A minibinder against a Planctomycetales MoaD/ThiS family protein

The target is a MoaD/ThiS family protein from Planctomycetales: MRLSFAGITIVDSVNDPAMATTFQIPKILRQYCQGQWELRLEGATVRDLLVRLNQEHPGLYRCLCDETGAVRRHINLFVNDDFLFNRQGLDTRIEAGDVVSVFQAVSGG

The starting design is an 86-residue minibinder: PNPLVEVLKQLIAILLNYLEKKIKKGEPFTPEDKEYLEAAKELEKLIRKVEAAGTADDPANQKKLKKYLRILMGWYLKYGDPDDDQ

Predicted complex (target, then binder):
């Protein structure tokens, strides 16, 4: 299945329109993804989405995750309005229509 | 500490800092700014209530807190300024 994003046809073995997920990027991180406020990423779990993020926007990925692939302590990820730790962490499954959002906590507490 | 409450407290802090900077820069305080400020004030009251009672994890309180999360994350995604840490 092939999808077009912003008028660009993406030919990719992993694209599935039912599994394409909106990943919302806060203003302070958009410099790492060409100013985009939303990304369309493919994946069955949050971990899969982060793998795709690393492939497409590695600078943004490093803002969210450390070298081990763990989400950094000051980064909060939500699927819709639920924290990942209230679900299955990075193994939280993604359903059609889900929106993943990022909140970057203020450093120093 | 309830993780949702802690995120909401930080969103309030970021919002209030943004509004303060906006006023100091002489930018107009819009009706939208007033709505977010009022939501933050009501959320602070809810947080104090649920913390004092130890009821943040109550499903009814979680539902109310999540409503505010949607409101404040909407603000944060639109207006969250890179200079929040200054």
């Amino acid at each position: 299945m092939r999808l077009s994003f912003a008028g660009i046809t993406i030919v990719d073995s992993v694209n599935d329109p039912a599994m394409a997920t909106t990943f919302q990027i806060p203003k302070i991180l958009r410099q790492y993804c060409q100013g985009q406020w939303e990304l369309r990423l493919e994946g069955a779990t949050v971990r899969d989405l982060l793998v795709r993020l690393n492939q497409e926007h590695p600078g943004l990925y490093r803002c969210l995750c450390d070298e081990t692939g763990a989400v950094r302590r000051h980064i909060n990820l939500f699927v819709n309005d639920d924290f990942l730790f209230n679900r299955q962490g990075l193994d939280t499954r993604i359903e059609a229509g889900d929106v993943v959002s990022v909140f970057q906590a203020v450093s120093g507490g | 500490p309830n993780p949702l409450v802690e995120v909401l407290k930080q969103l309030i802090a970021i919002l209030l800092n943004y509004l303060e900077k906006k006023i100091k820069k002489g930018e107009p305080f819009t009706p939208e700014d007033k709505e977010y400020l009022e939501a933050a004030k009501e959320l602070e009251k809810l947080i104090r209530k649920v913390e004092a009672a130890g009821t943040a994890d109550d499903p009814a309180n979680q539902k109310k807190l999540k409503k505010y999360l949607r409101i404040l994350m909407g603000w944060y995604l639109k207006y969250g300024d890179p200079d929040d840490d200054q």

All structures are computer models, and the binding effects are predicted from them, not measured.

Binder helix 1 lays P3, L4, V7, Q10, L11 and I14 along target F83, F85, F103, A105 and V106. On helix 3, K66 and R70 pair with target D82 and D81, while L69, M73, Y76 and L77 cover target F78, F103, P26 and Q24. Each trial mutates the best design so far, called the reference.

Trial 1. The L77->V variant is predicted to bind about as well as the reference and is not kept. The shorter side chain on helix 3 loses contact with target Q24 and P26, but the backbone hydrogen bond to target R30 survives. The leucine's extra reach seems to add little.

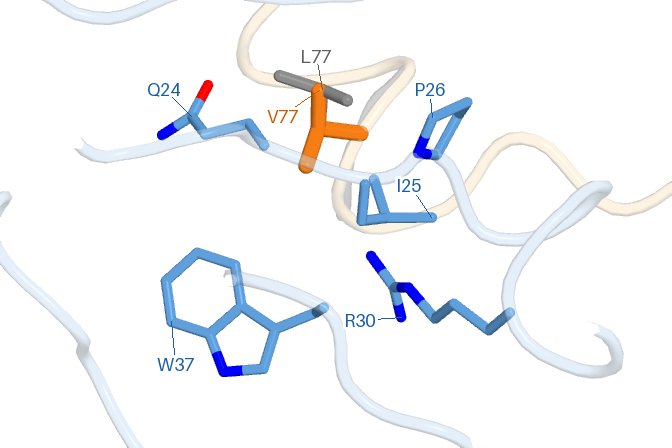
L77->V near target Q24, P26 and R30, with the old binder overlaid on the new pose, the old side chain gray, the new one orange and target residues blue. The close-ups each come from a single predicted structure, whose polar contacts are dashed; the text goes by what most predictions agree on, which may be fewer bonds.

Trial 2. In the modelled complex, V7->N, M73->W and Y76->L together bind far less favorably than the reference. No reliable pose emerges. All three original residues touch target F103, so added polarity, added bulk or the missing ring could each be responsible.

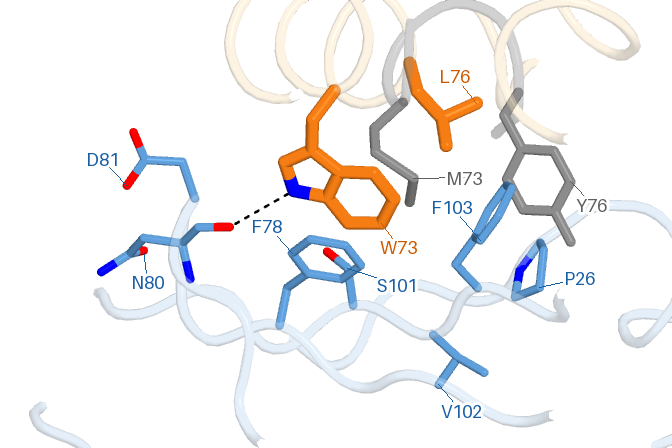
M73->W and Y76->L with target P26, F78 and F103.

Trial 3. Relative to the reference, Y76->R makes a far poorer predicted binder, with no dependable pose. The tyrosine rests against target P26 and F103 and hydrogen-bonds to the backbone of target Q104. A flexible, charged side chain probably fits this largely nonpolar site badly.

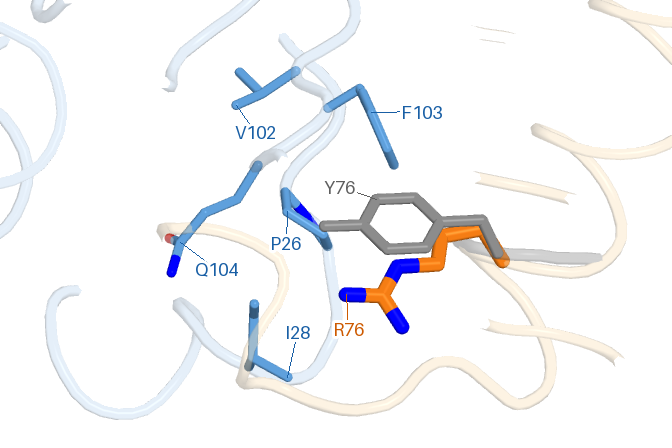
Y76->R, overlaid on the earlier design's pose, near target P26, F103 and Q104.

Trial 4. Predicted affinity following Y76->M falls far below that of the reference, and the pose is again uncertain. Methionine is hydrophobic but has neither ring nor hydroxyl, which suggests that hydrophobicity alone is insufficient here.

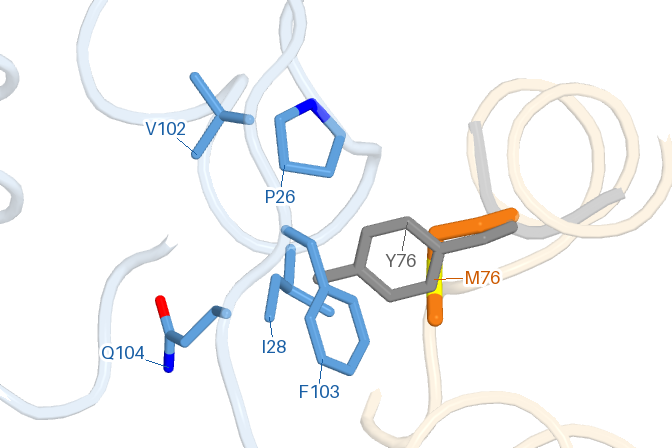
Y76->M, overlaid on the earlier design's pose, near target P26, F103 and Q104.

Trial 5. Flagging K66->R: probably indistinguishable from the reference in computed binding, and not kept. Arginine preserves the salt bridge to target D82 but stops packing against target D81. Elsewhere, binder D81 meets target K27 and binder P82 leaves target I28. Either positive side chain appears to serve.

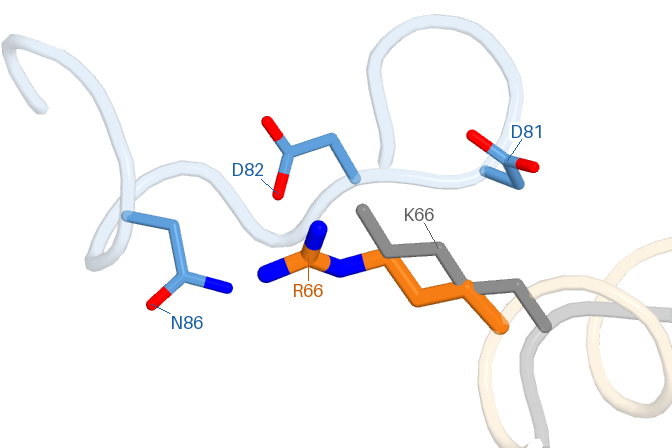
K66->R beside target D81, D82 and N86.

Trial 6. The variant with Q10->M, L11->A and I14->M is expected to bind less avidly than the reference. These helix 1 positions all contact target F103, and Q10 also hydrogen-bonds to the backbone of target V106, which methionine's side chain cannot do in the same way. Without a trustworthy pose, the cause stays open.

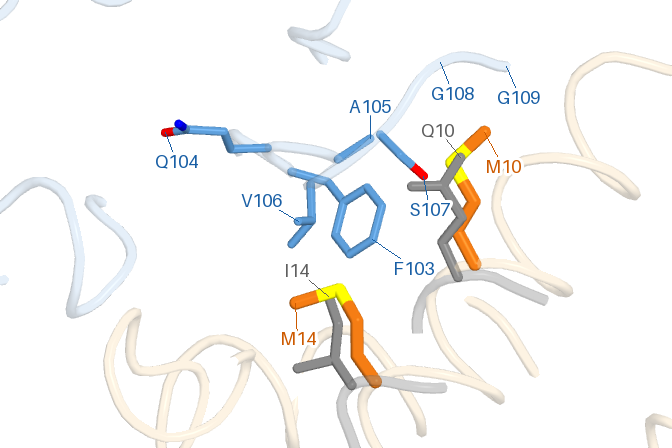
Q10->M and I14->M along target F103, A105 and V106.

Trial 7. In the modelled complex, N2->D, L69->F and P82->N together bind far more favorably than the reference, and this variant replaces it. Position 2 makes no lasting target contact, N82 touches target I28 as the proline did, and F69 keeps the leucine's partners, target F78 and D81. A ring against F78 is a plausible gain, but this trial cannot divide the credit.

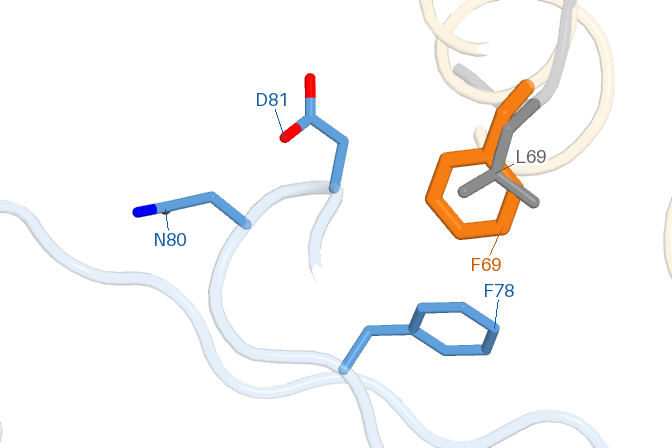
L69->F beside target F78, N80 and D81.

Trial 8. Relative to the reference, F69->S, L77->K and G80->E make a far poorer predicted binder. The pose shifts, and S69 only grazes target F78 and D81. K77 trades its packing for a hydrogen bond to target Q24 and a salt bridge to target D81. E80 reaches target P26 and K27 and pairs with target R30. Meanwhile, binder V7 and I14 lose target F78 and V106, respectively. The new polar contacts apparently cannot repay the lost packing.

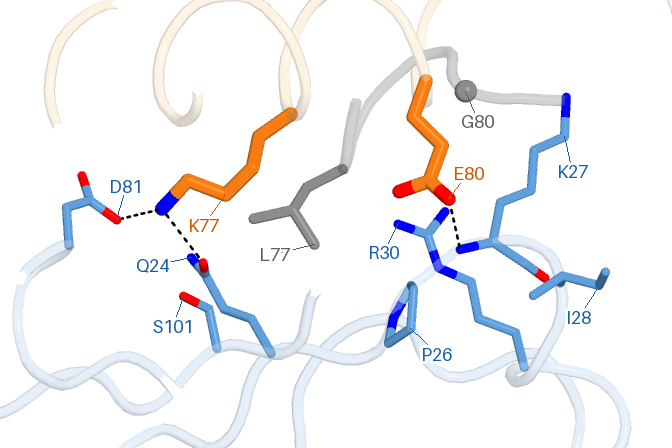
L77->K and G80->E among target Q24, K27, R30 and D81.

Trial 9. Predicted affinity following L11->S, F69->R and D84->E drops far below that of the reference. S11 still touches target F103, and position 84 stays off the interface. R69 keeps contact with target F78, hydrogen-bonds to the backbone of target N80 and pairs with target D81. Placing polar residues against two aromatic rings may cost more than these bonds return.

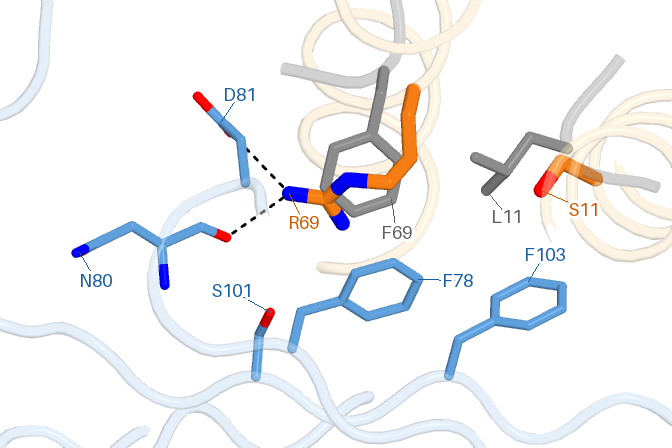
F69->R and L11->S with target F78, N80, D81 and F103.

Trial 10. Flagging R48->A: predicted to be about level with the reference, and not kept. This helix 2 position has no persistent target contact with either residue.

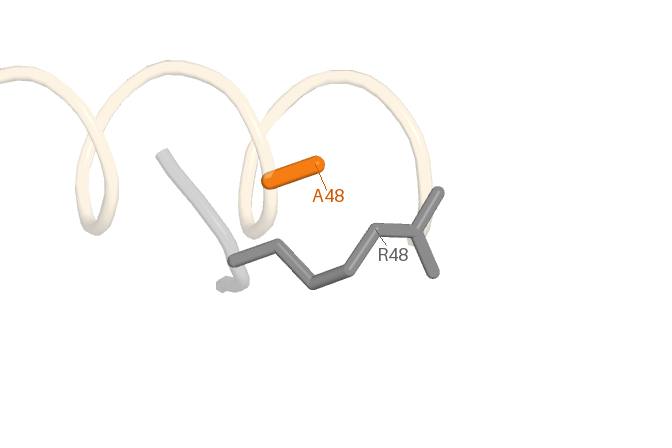
R48->A, with no target residue close enough to draw.

Trial 11. The E20->R variant is expected to bind about as well as the reference and is also set aside. The charge reversal lies on helix 1 away from the interface, which probably explains its lack of effect.

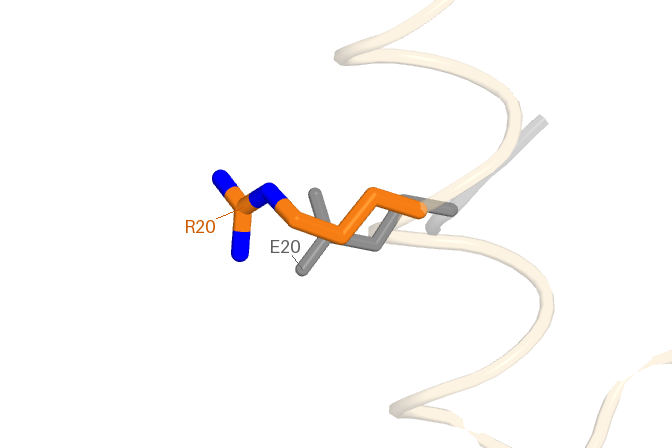
E20->R, with no target residue nearby.

Trial 12. In the modelled complex, P3->W, F69->Y and Y79->R together bind far less favorably than the reference, and no clear pose is found. Tryptophan adds bulk where P3 meets target F83 and F85, and tyrosine adds a hydroxyl near target F78. Arginine puts positive charge where Y79 only brushed target K27. Any of these could contribute.

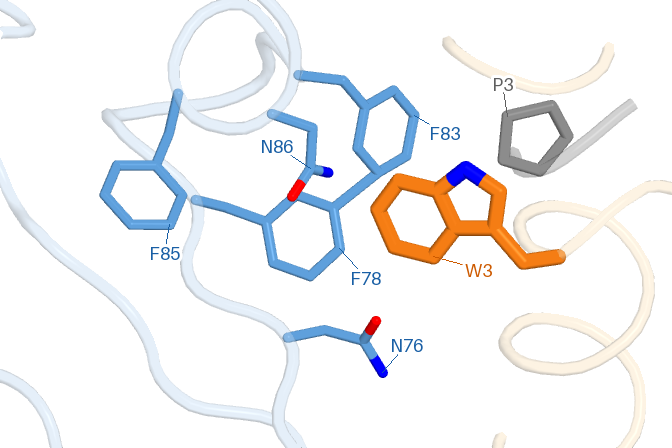
P3->W near target N76, F83 and F85.

Trial 13. Relative to the reference, Y76->A makes a far poorer predicted binder, without a reliable pose. Alanine removes both the ring against target P26 and F103 and the hydroxyl. As with arginine and methionine, the result points to tyrosine as an anchor.

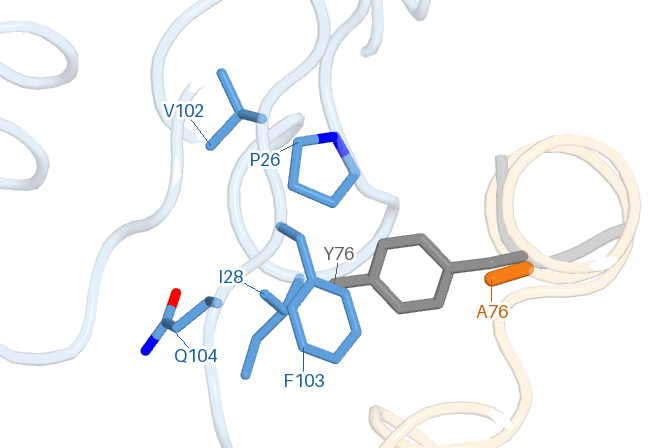
Y76->A near target P26, F103 and Q104.

Trial 14. Predicted affinity following L11->A decreases sharply from that of the reference. Alanine still touches target F103, but a methyl group probably covers too little of the ring or supports neighboring side chains poorly. Loss of bulk here may also have contributed in trials 6 and 9.

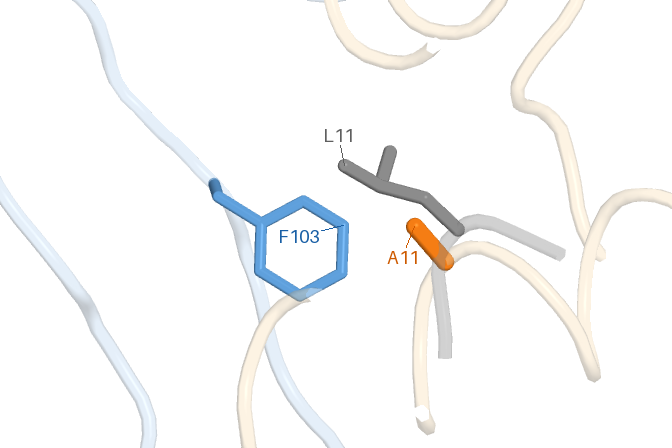
L11->A beside target F103.

Trial 15. Flagging P3->K, F69->W and Y76->F: predicted to be far looser than the reference. K3 retains target F83 and F85 and adds a hydrogen bond to target N76, while W69 extends to target N80. F76 keeps target P26 and F103 but loses the hydrogen bond to Q104. Binder K66 and L77 also stop packing against target D81 and P26, respectively. The missing hydroxyl is a suspect, though it is not tested alone.

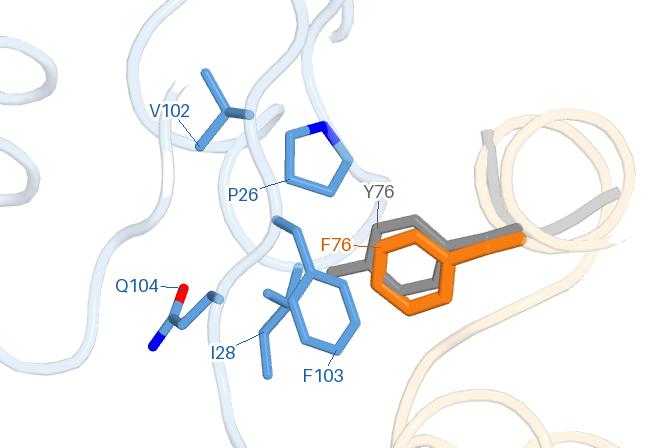
Y76->F near target P26, F103 and Q104.

Trial 16. The L77->F variant is predicted to bind less avidly than the reference. The ring keeps the leucine's contacts and adds target I25 and S101, so the contacts do not explain the decline. Since valine was tolerated earlier, crowding is one possibility.

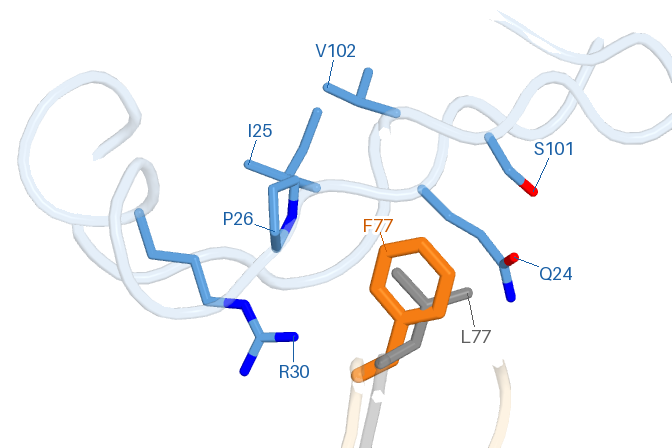
L77->F among target Q24, I25, P26 and S101.

Trial 17. In the modelled complex, the L11->I variant binds more favorably than the reference and becomes the new one. Isoleucine contacts target F103 as leucine did, and a backbone-to-backbone hydrogen bond appears between binder L77 and target K27. Unlike alanine, it preserves the hydrophobic bulk, and its different branching may seat the binder better.

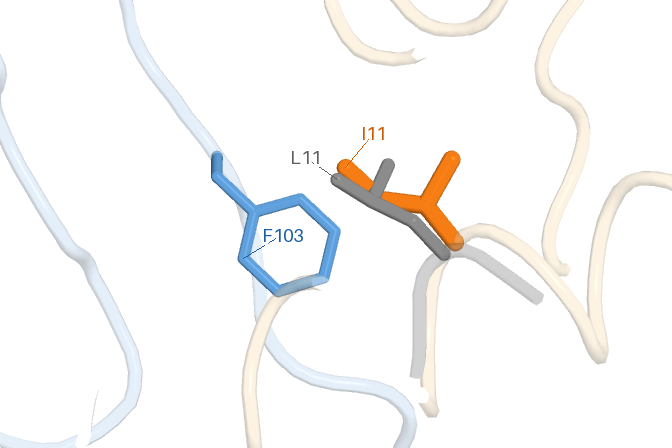
L11->I beside target F103.

Trial 18. Relative to the reference, F69->L makes a poorer predicted binder. Leucine still meets target F78 and D81, but binder K66 loses its salt bridge to target D81, and binder L77 its bond to target K27. This reversion isolates position 69 and suggests that phenylalanine supplied at least part of the gain in trial 7.

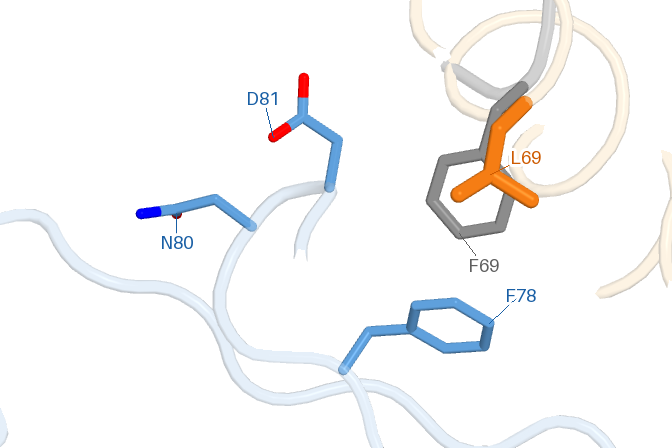
F69->L beside target F78, N80 and D81.

The best design comes from trial 17 and carries N2->D, L11->I, L69->F and P82->N. It has a confidently modelled interface and is predicted to bind far better than the start.

Final design: PDPLVEVLKQIIAILLNYLEKKIKKGEPFTPEDKEYLEAAKELEKLIRKVEAAGTADDPANQKKLKKYFRILMGWYLKYGDNDDDQ

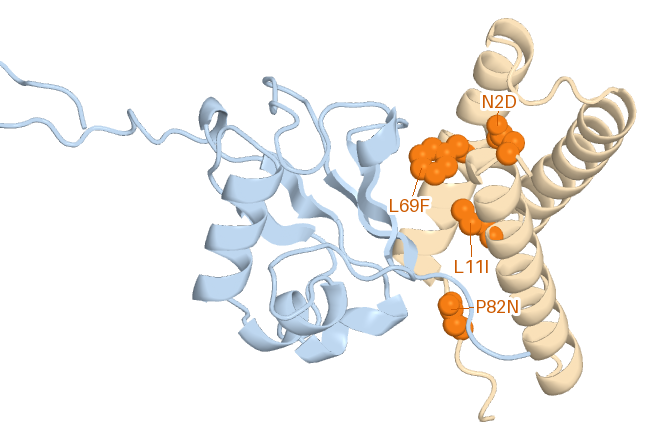
The final complex, with the target pale blue, the binder pale orange and side chains that differ from the start as orange spheres.

The predictions favor a binder that covers target F103 and F78 with well-fitted hydrophobic side chains. On the binder, that means isoleucine at 11, phenylalanine at 69, and tyrosine at 76, which packs against target P26 and F103 and hydrogen-bonds to the Q104 backbone. Binder P3, L4, V7, Q10, I14, M73 and N82 complete the surface, though none is tested alone. Positive residues at 66 and 70 match target D81 and D82, and a modest aliphatic residue suits 77. The predictions disfavor replacing Y76, shrinking position 11, placing phenylalanine at 77, and trading hydrophobic packing for extra salt bridges.